The target is a protein from Actinomycetes annotated as containing a putative transposase helix-turn-helix domain. Its binding site combines a helical face, bearing exposed hydrophobic side chains, with a loop rich in arginine and lysine.

Target sequence: MGAMYVKRAFKYRFYPTGAQAAELSRTSGCVRKVYNLALAARTQAWVLRQERVNYNATSAMLTEWKKTGELAYLNEVSSVPLQQALRHLQTAFTHFFAQRARYPRLKSRKKSRKSAEYTTSAFRFQGGKLTLAKMTEPLAIVWPPHPGGGRTLYGDRLPGRGRTLVRVCAV

Starting 63-residue minibinder: DEEEEKEYKELYKFLSKNLKEFKDNYEDDEPYKEFKRLMKEYPNPLDALKAFAKWLVEYIKRN

All structures and outcomes here are computed predictions, and none has been measured in an experiment.

## Mutant 1

The binder receives Y8->L + F22->W + A53->Y + K54->A, and predicted binding declines sharply. Y53 spreads across target A40, T43 and Q44, where alanine met only Q44, while shortening K54 gives up target L48. A ring may be too bulky against this helix, though the mutations cannot be judged separately.

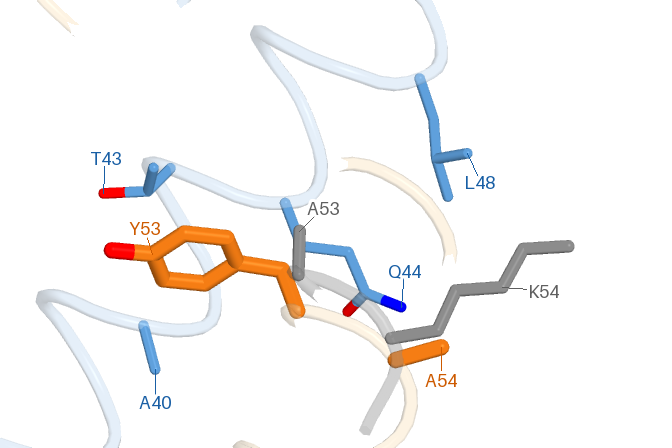
A53->Y and K54->A near target A40, T43, Q44 and L48, with old side chains gray, new ones orange and target residues blue. Throughout, dashed lines are the polar contacts of just the one model drawn; some don't hold up in repeat predictions, and the text doesn't count them.

## Mutant 2

If E7->M + L11->W + F14->W + K50->L is introduced, binding is expected to be severely impaired. The binder can no longer be placed reliably. Its L11 and F14 both rested against target Y103, where paired tryptophans may not fit.

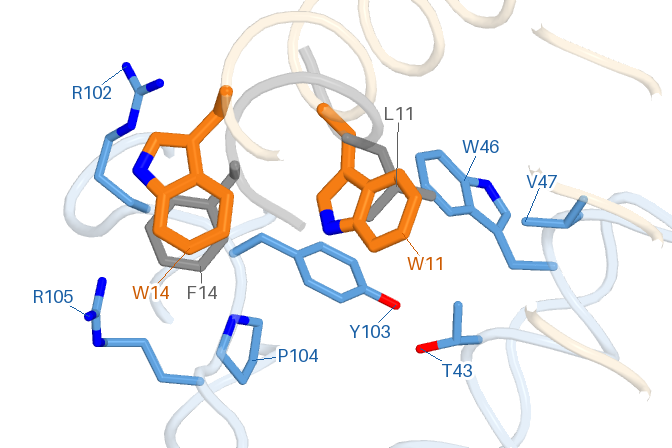
F14->W and L11->W, overlaid on the earlier pose, near target W46, R102, Y103 and R105.

## Mutant 3

The E10->F + E21->Y + L46->M + K50->V combination greatly reduces predicted affinity. No dependable complex emerges. Tyrosine cannot reproduce E21's salt bridge to target R105, and valine probably lacks K50's reach across target V47 and L48.

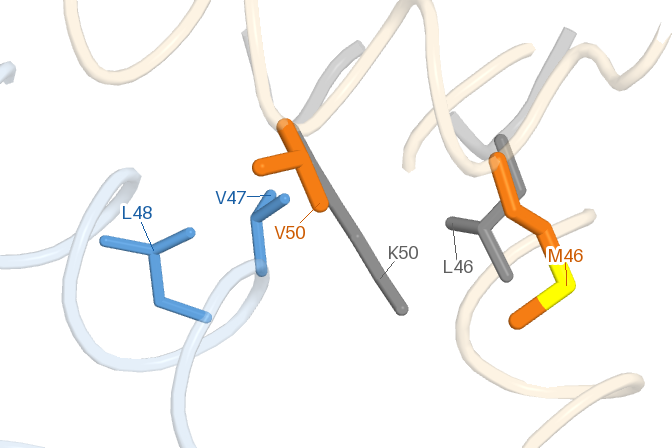
K50->V and L46->M beside target V47 and L48.

## Mutant 4

With E7->F + E21->K + A53->Y + N63->Q, the computed outcome is a steep decline. F7 keeps the contact with target W46, and Y53 meets target T43 and Q44. K21, however, replaces a salt bridge with a positive charge beside target R105, a likely source of repulsion.

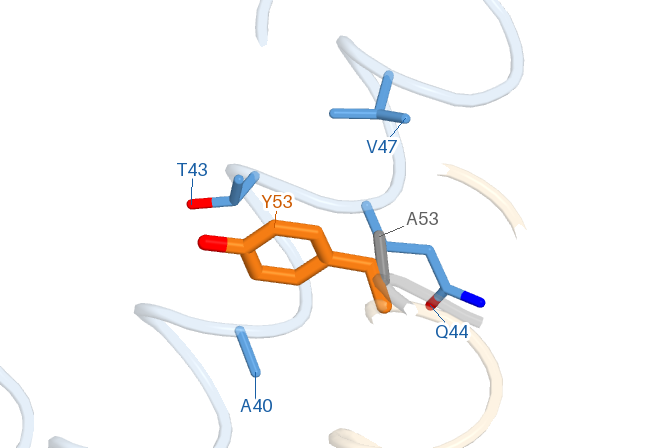
A53->Y among target A40, T43, Q44 and V47.

## Mutant 5

If we introduce F14->W + K50->V + L56->V + R62->W, predicted binding suffers badly. The docking is uncertain, so only the old contacts offer clues: the shorter valines may fall short of target V47 and L48 from position 50, and target A40 from position 56.

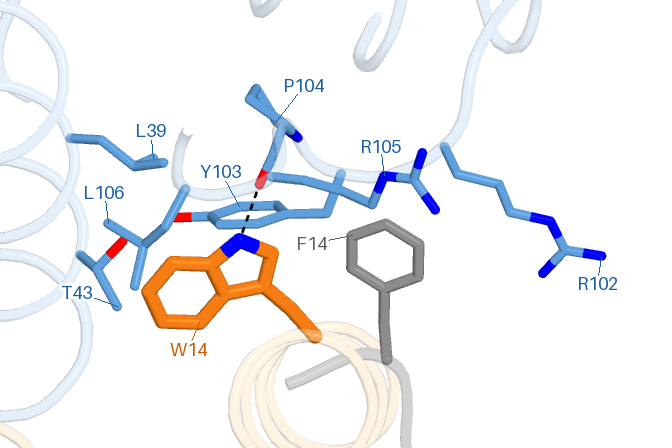
F14->W near target R102, Y103 and R105.

## Mutant 6

The L11->A + F14->M + K50->A + K61->E mutations strongly reduce modelled affinity. No trustworthy arrangement is found. The alanines remove carbon that covered target Y103, V47 and L48, and E61 could be repelled by target E70.

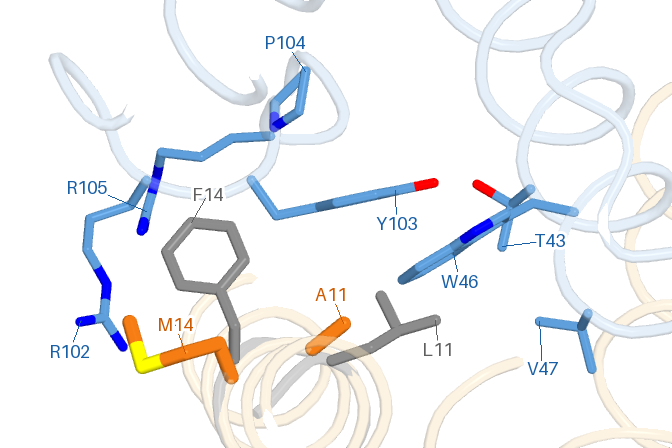
F14->M and L11->A, superimposed on the earlier pose, near target R102, Y103 and R105.

## Mutant 7

The binder takes E10->D + A53->L + K54->H + I60->Y, and predicted binding falls far. Its placement is unresolved. I60 sat against target N36 and L37, and A53 against target Q44, so enlarging both might push the helices apart.

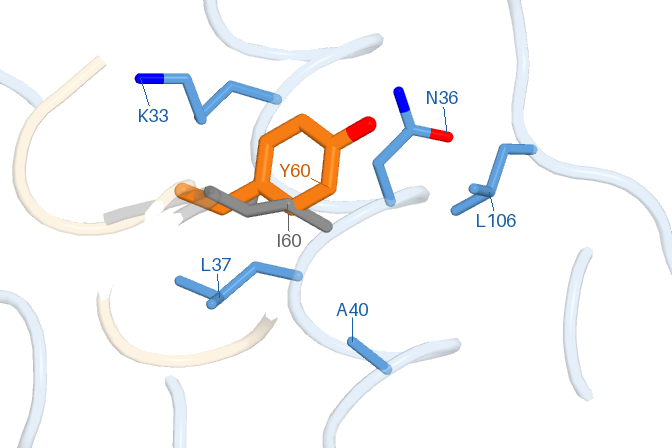
I60->Y beside target K33, N36, L37 and A40.

## Mutant 8

If E10->Y + L15->I + N18->T + F22->Q is introduced, binding is predicted to improve. Positions 10 and 15 had no consistent partner. Now Y10 lies against target W46 and F96, and I15 against target Y103, plausibly burying more aromatic surface.

T18 stays beside target R105 but loses asparagine's hydrogen bond to the target L106 backbone. Q22 now bonds to that backbone, which a phenylalanine side chain could not do. An amide seems well suited to an exposed loop, although no single mutation can take the credit. All four enter the working design.

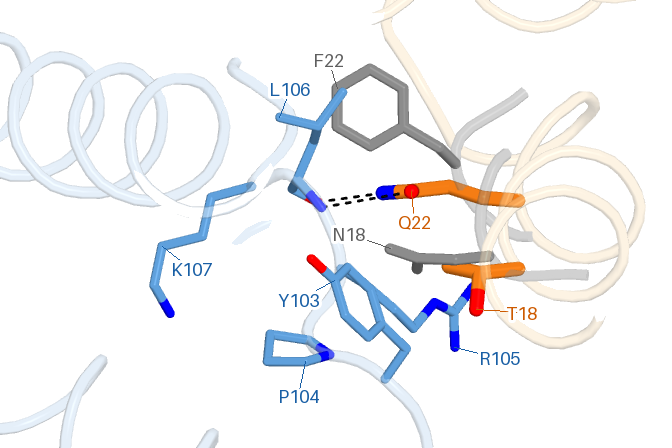
F22->Q and N18->T near target Y103, R105 and L106, with the old binder overlaid on the new pose.

## Mutant 9

The D1->S + F14->G + D28->L + A53->T combination enhances predicted affinity. L28 reaches target L106 and S108, where aspartate made no lasting contact. T53 keeps alanine's contacts with target Q44 and V47 and adds target T43, suggesting room for a modest enlargement. S1 has no steady partner.

G14 largely surrenders target F96 and Y103, yet binder Y10 gains a hydrogen bond to the target F96 backbone and contacts with target F97 and Q99. Removing one ring may let the other settle. The contributions are not isolated, and all four mutations join the working design.

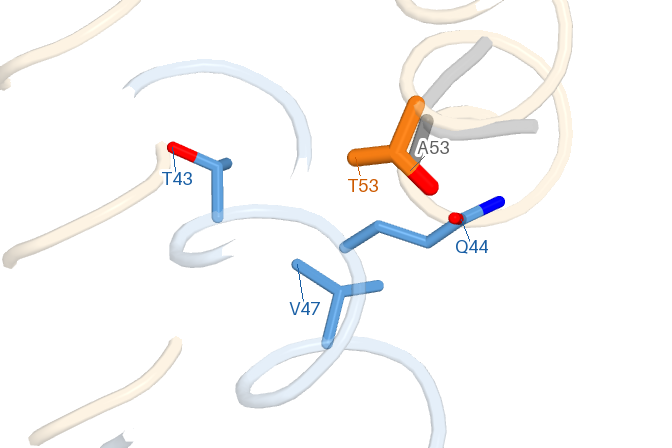
A53->T against target T43, Q44 and V47.

## Mutant 10

The working design receives N25->G + E27->M + L46->M + L56->I, and computed binding drops steeply. G25 loses the hydrogen bond to target S108, and M27 abandons glutamate's hydrogen bonds to the backbone of target R109 and K110. I56 only grazes target A40. M46 gains a firmer contact with target V47, apparently too little to compensate.

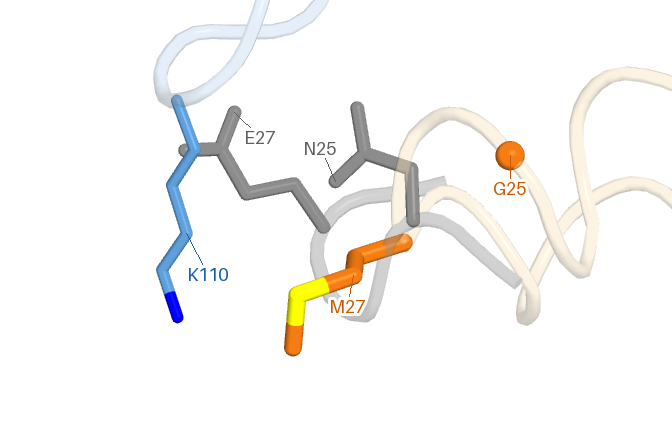
E27->M and N25->G near target K110, with the old binder superimposed on the new pose.

## Mutant 11

If E21->Q + N25->Y + L49->F + R62->P is introduced, the prediction is severe impairment. Q21 has glutamate's shape without its charge, and the salt bridges to target R102 and R105 disappear. Y25 forfeits the bond to target S108, while F49 still meets target V47. The polar losses are plausible causes, and proline may also disturb the end of the binder's third helix.

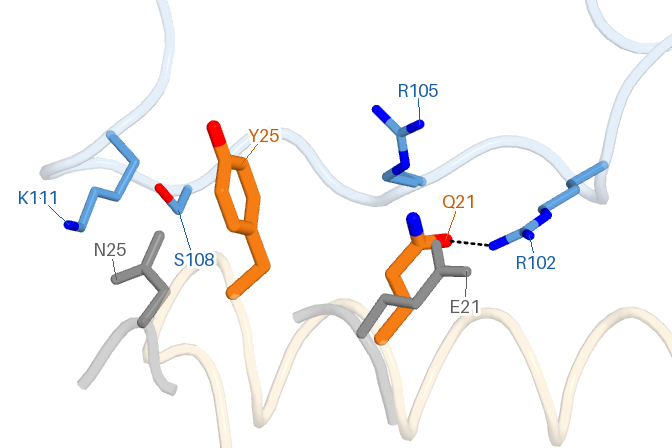
E21->Q and N25->Y near target R102, R105, S108 and K111.

## Mutant 12

The E7->I + E21->D + E27->K + L49->N mutations greatly lower expected affinity. I7 retains target W46 but loses the salt bridge to target R52. The shorter D21 pairs with target R102 but no longer R105. K27 disengages from the target's basic loop, as charge repulsion would suggest, and N49 sets a polar group against target V47.

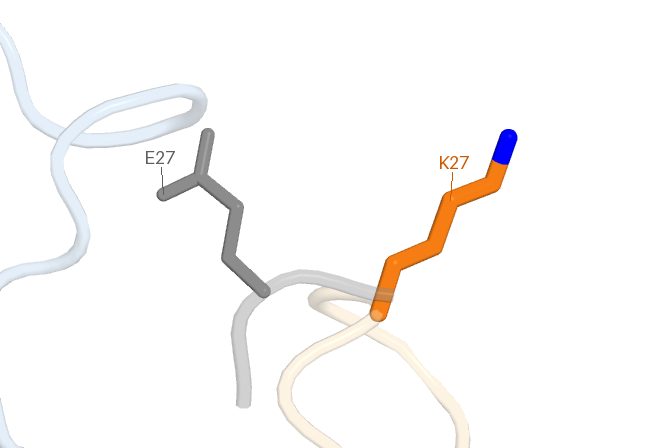
E27->K, with the old binder overlaid on the new pose and no target residue near enough to draw.

## Mutant 13

With E7->D + D24->H + L49->V + K50->D, the modelled outcome is a large decline. D7 keeps its charge but loses target R52, probably for lack of reach. V49 still touches target V47, but binder D50 and T53 both lose it, which likely leaves that hydrophobic patch less well covered.

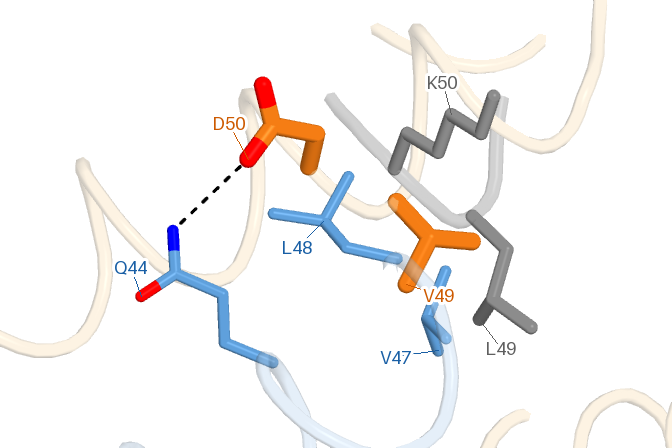
K50->D and L49->V beside target Q44, V47 and L48.

## Mutant 14

If we introduce L11->Q + L19->R + Q22->R + K54->Q, binding is expected to be far weaker. No convincing complex forms. L11 nestled among target W46, F96 and Y103, probably a poor setting for glutamine. R22 replaces a backbone-bonding amide and would bring positive charge toward target R105.

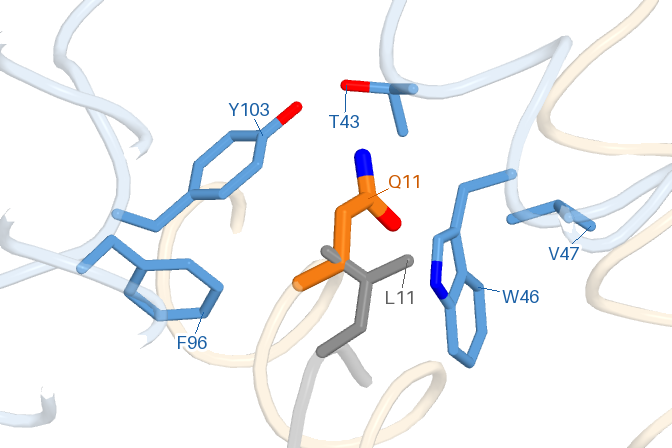
L11->Q, overlaid on the earlier pose, among target W46, F96 and Y103.

## Mutant 15

The Q22->P + T53->L + L56->A + K61->S combination sharply reduces predicted affinity. The binder shifts on the target. P22 loses the hydrogen bond to target L106 and may distort its own helix. A56 lets go of target A40, S61 loses the backbone hydrogen bond to target K33, and L53 loses target Q44 despite being larger.

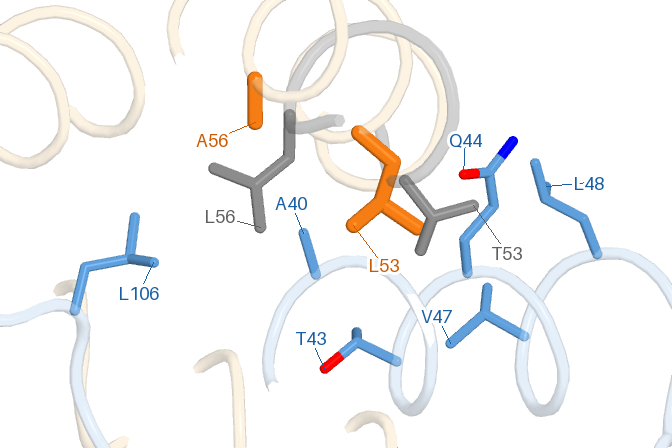
T53->L and L56->A near target A40, T43, Q44 and V47.

## Mutant 16

The binder takes Y8->W + E21->P + N25->M + I60->N, and computed binding declines severely. Its position becomes uncertain. P21 removes the partner of target R102 and R105 and probably strains the first helix. M25 cannot offer asparagine's hydrogen bond to target S108, and N60 would be a polar neighbor for target L37.

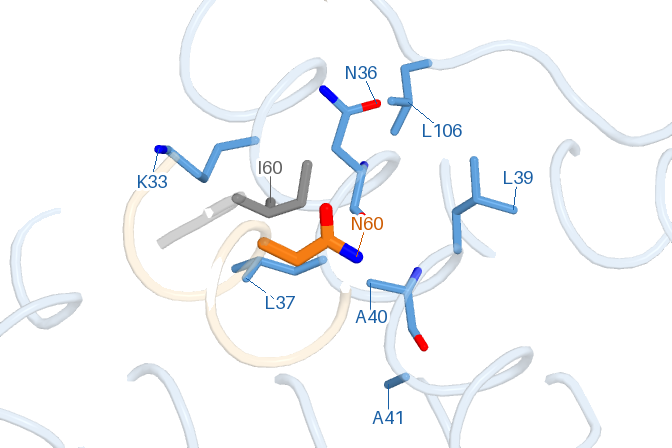
I60->N, superimposed on the earlier pose, near target K33, N36 and L37.

## The resulting design

The best design is mutant 9, with predicted binding far better than at the start. It carries D1->S + E10->Y + F14->G + L15->I + N18->T + F22->Q + D28->L + A53->T.

Final sequence: SEEEEKEYKYLYKGISKTLKEQKDNYELDEPYKEFKRLMKEYPNPLDALKAFTKWLVEYIKRN

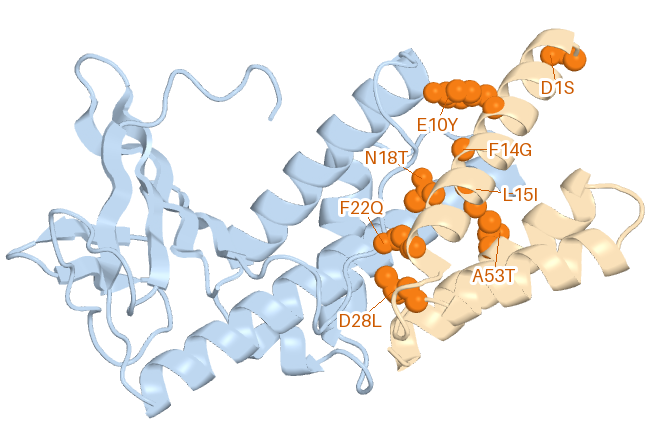
The whole final complex, with the target pale blue, the binder pale orange and side chains that differ from the start as orange spheres.

## What this target wants

The mutations all came in groups, so preferences at single positions are inferences. Against target W46, F96 and Y103, the predictions favor hydrophobic cover from the binder's first helix: tyrosine at 10, which also bonds to the target backbone, and medium aliphatic residues at 11 and 15. In that setting, position 14 needs no ring.

Along the target's basic loop, they favor binder glutamates at 21 and 27, hydrogen-bonding amides at 22 and 25, and leucine at 28 against target L106. Glutamate at 7 reaches target R52. At both 7 and 21, aspartate appears too short to make the same salt bridges.

On the target's helical face, they favor a small residue such as threonine at binder position 53, flanked by L49, the long side chain of K50, and the aliphatic L56, V57 and I60. They disfavor designs that put bulk at 53, polar residues at 11 or 60, prolines within the helices, or new positive charge facing the target's basic loop.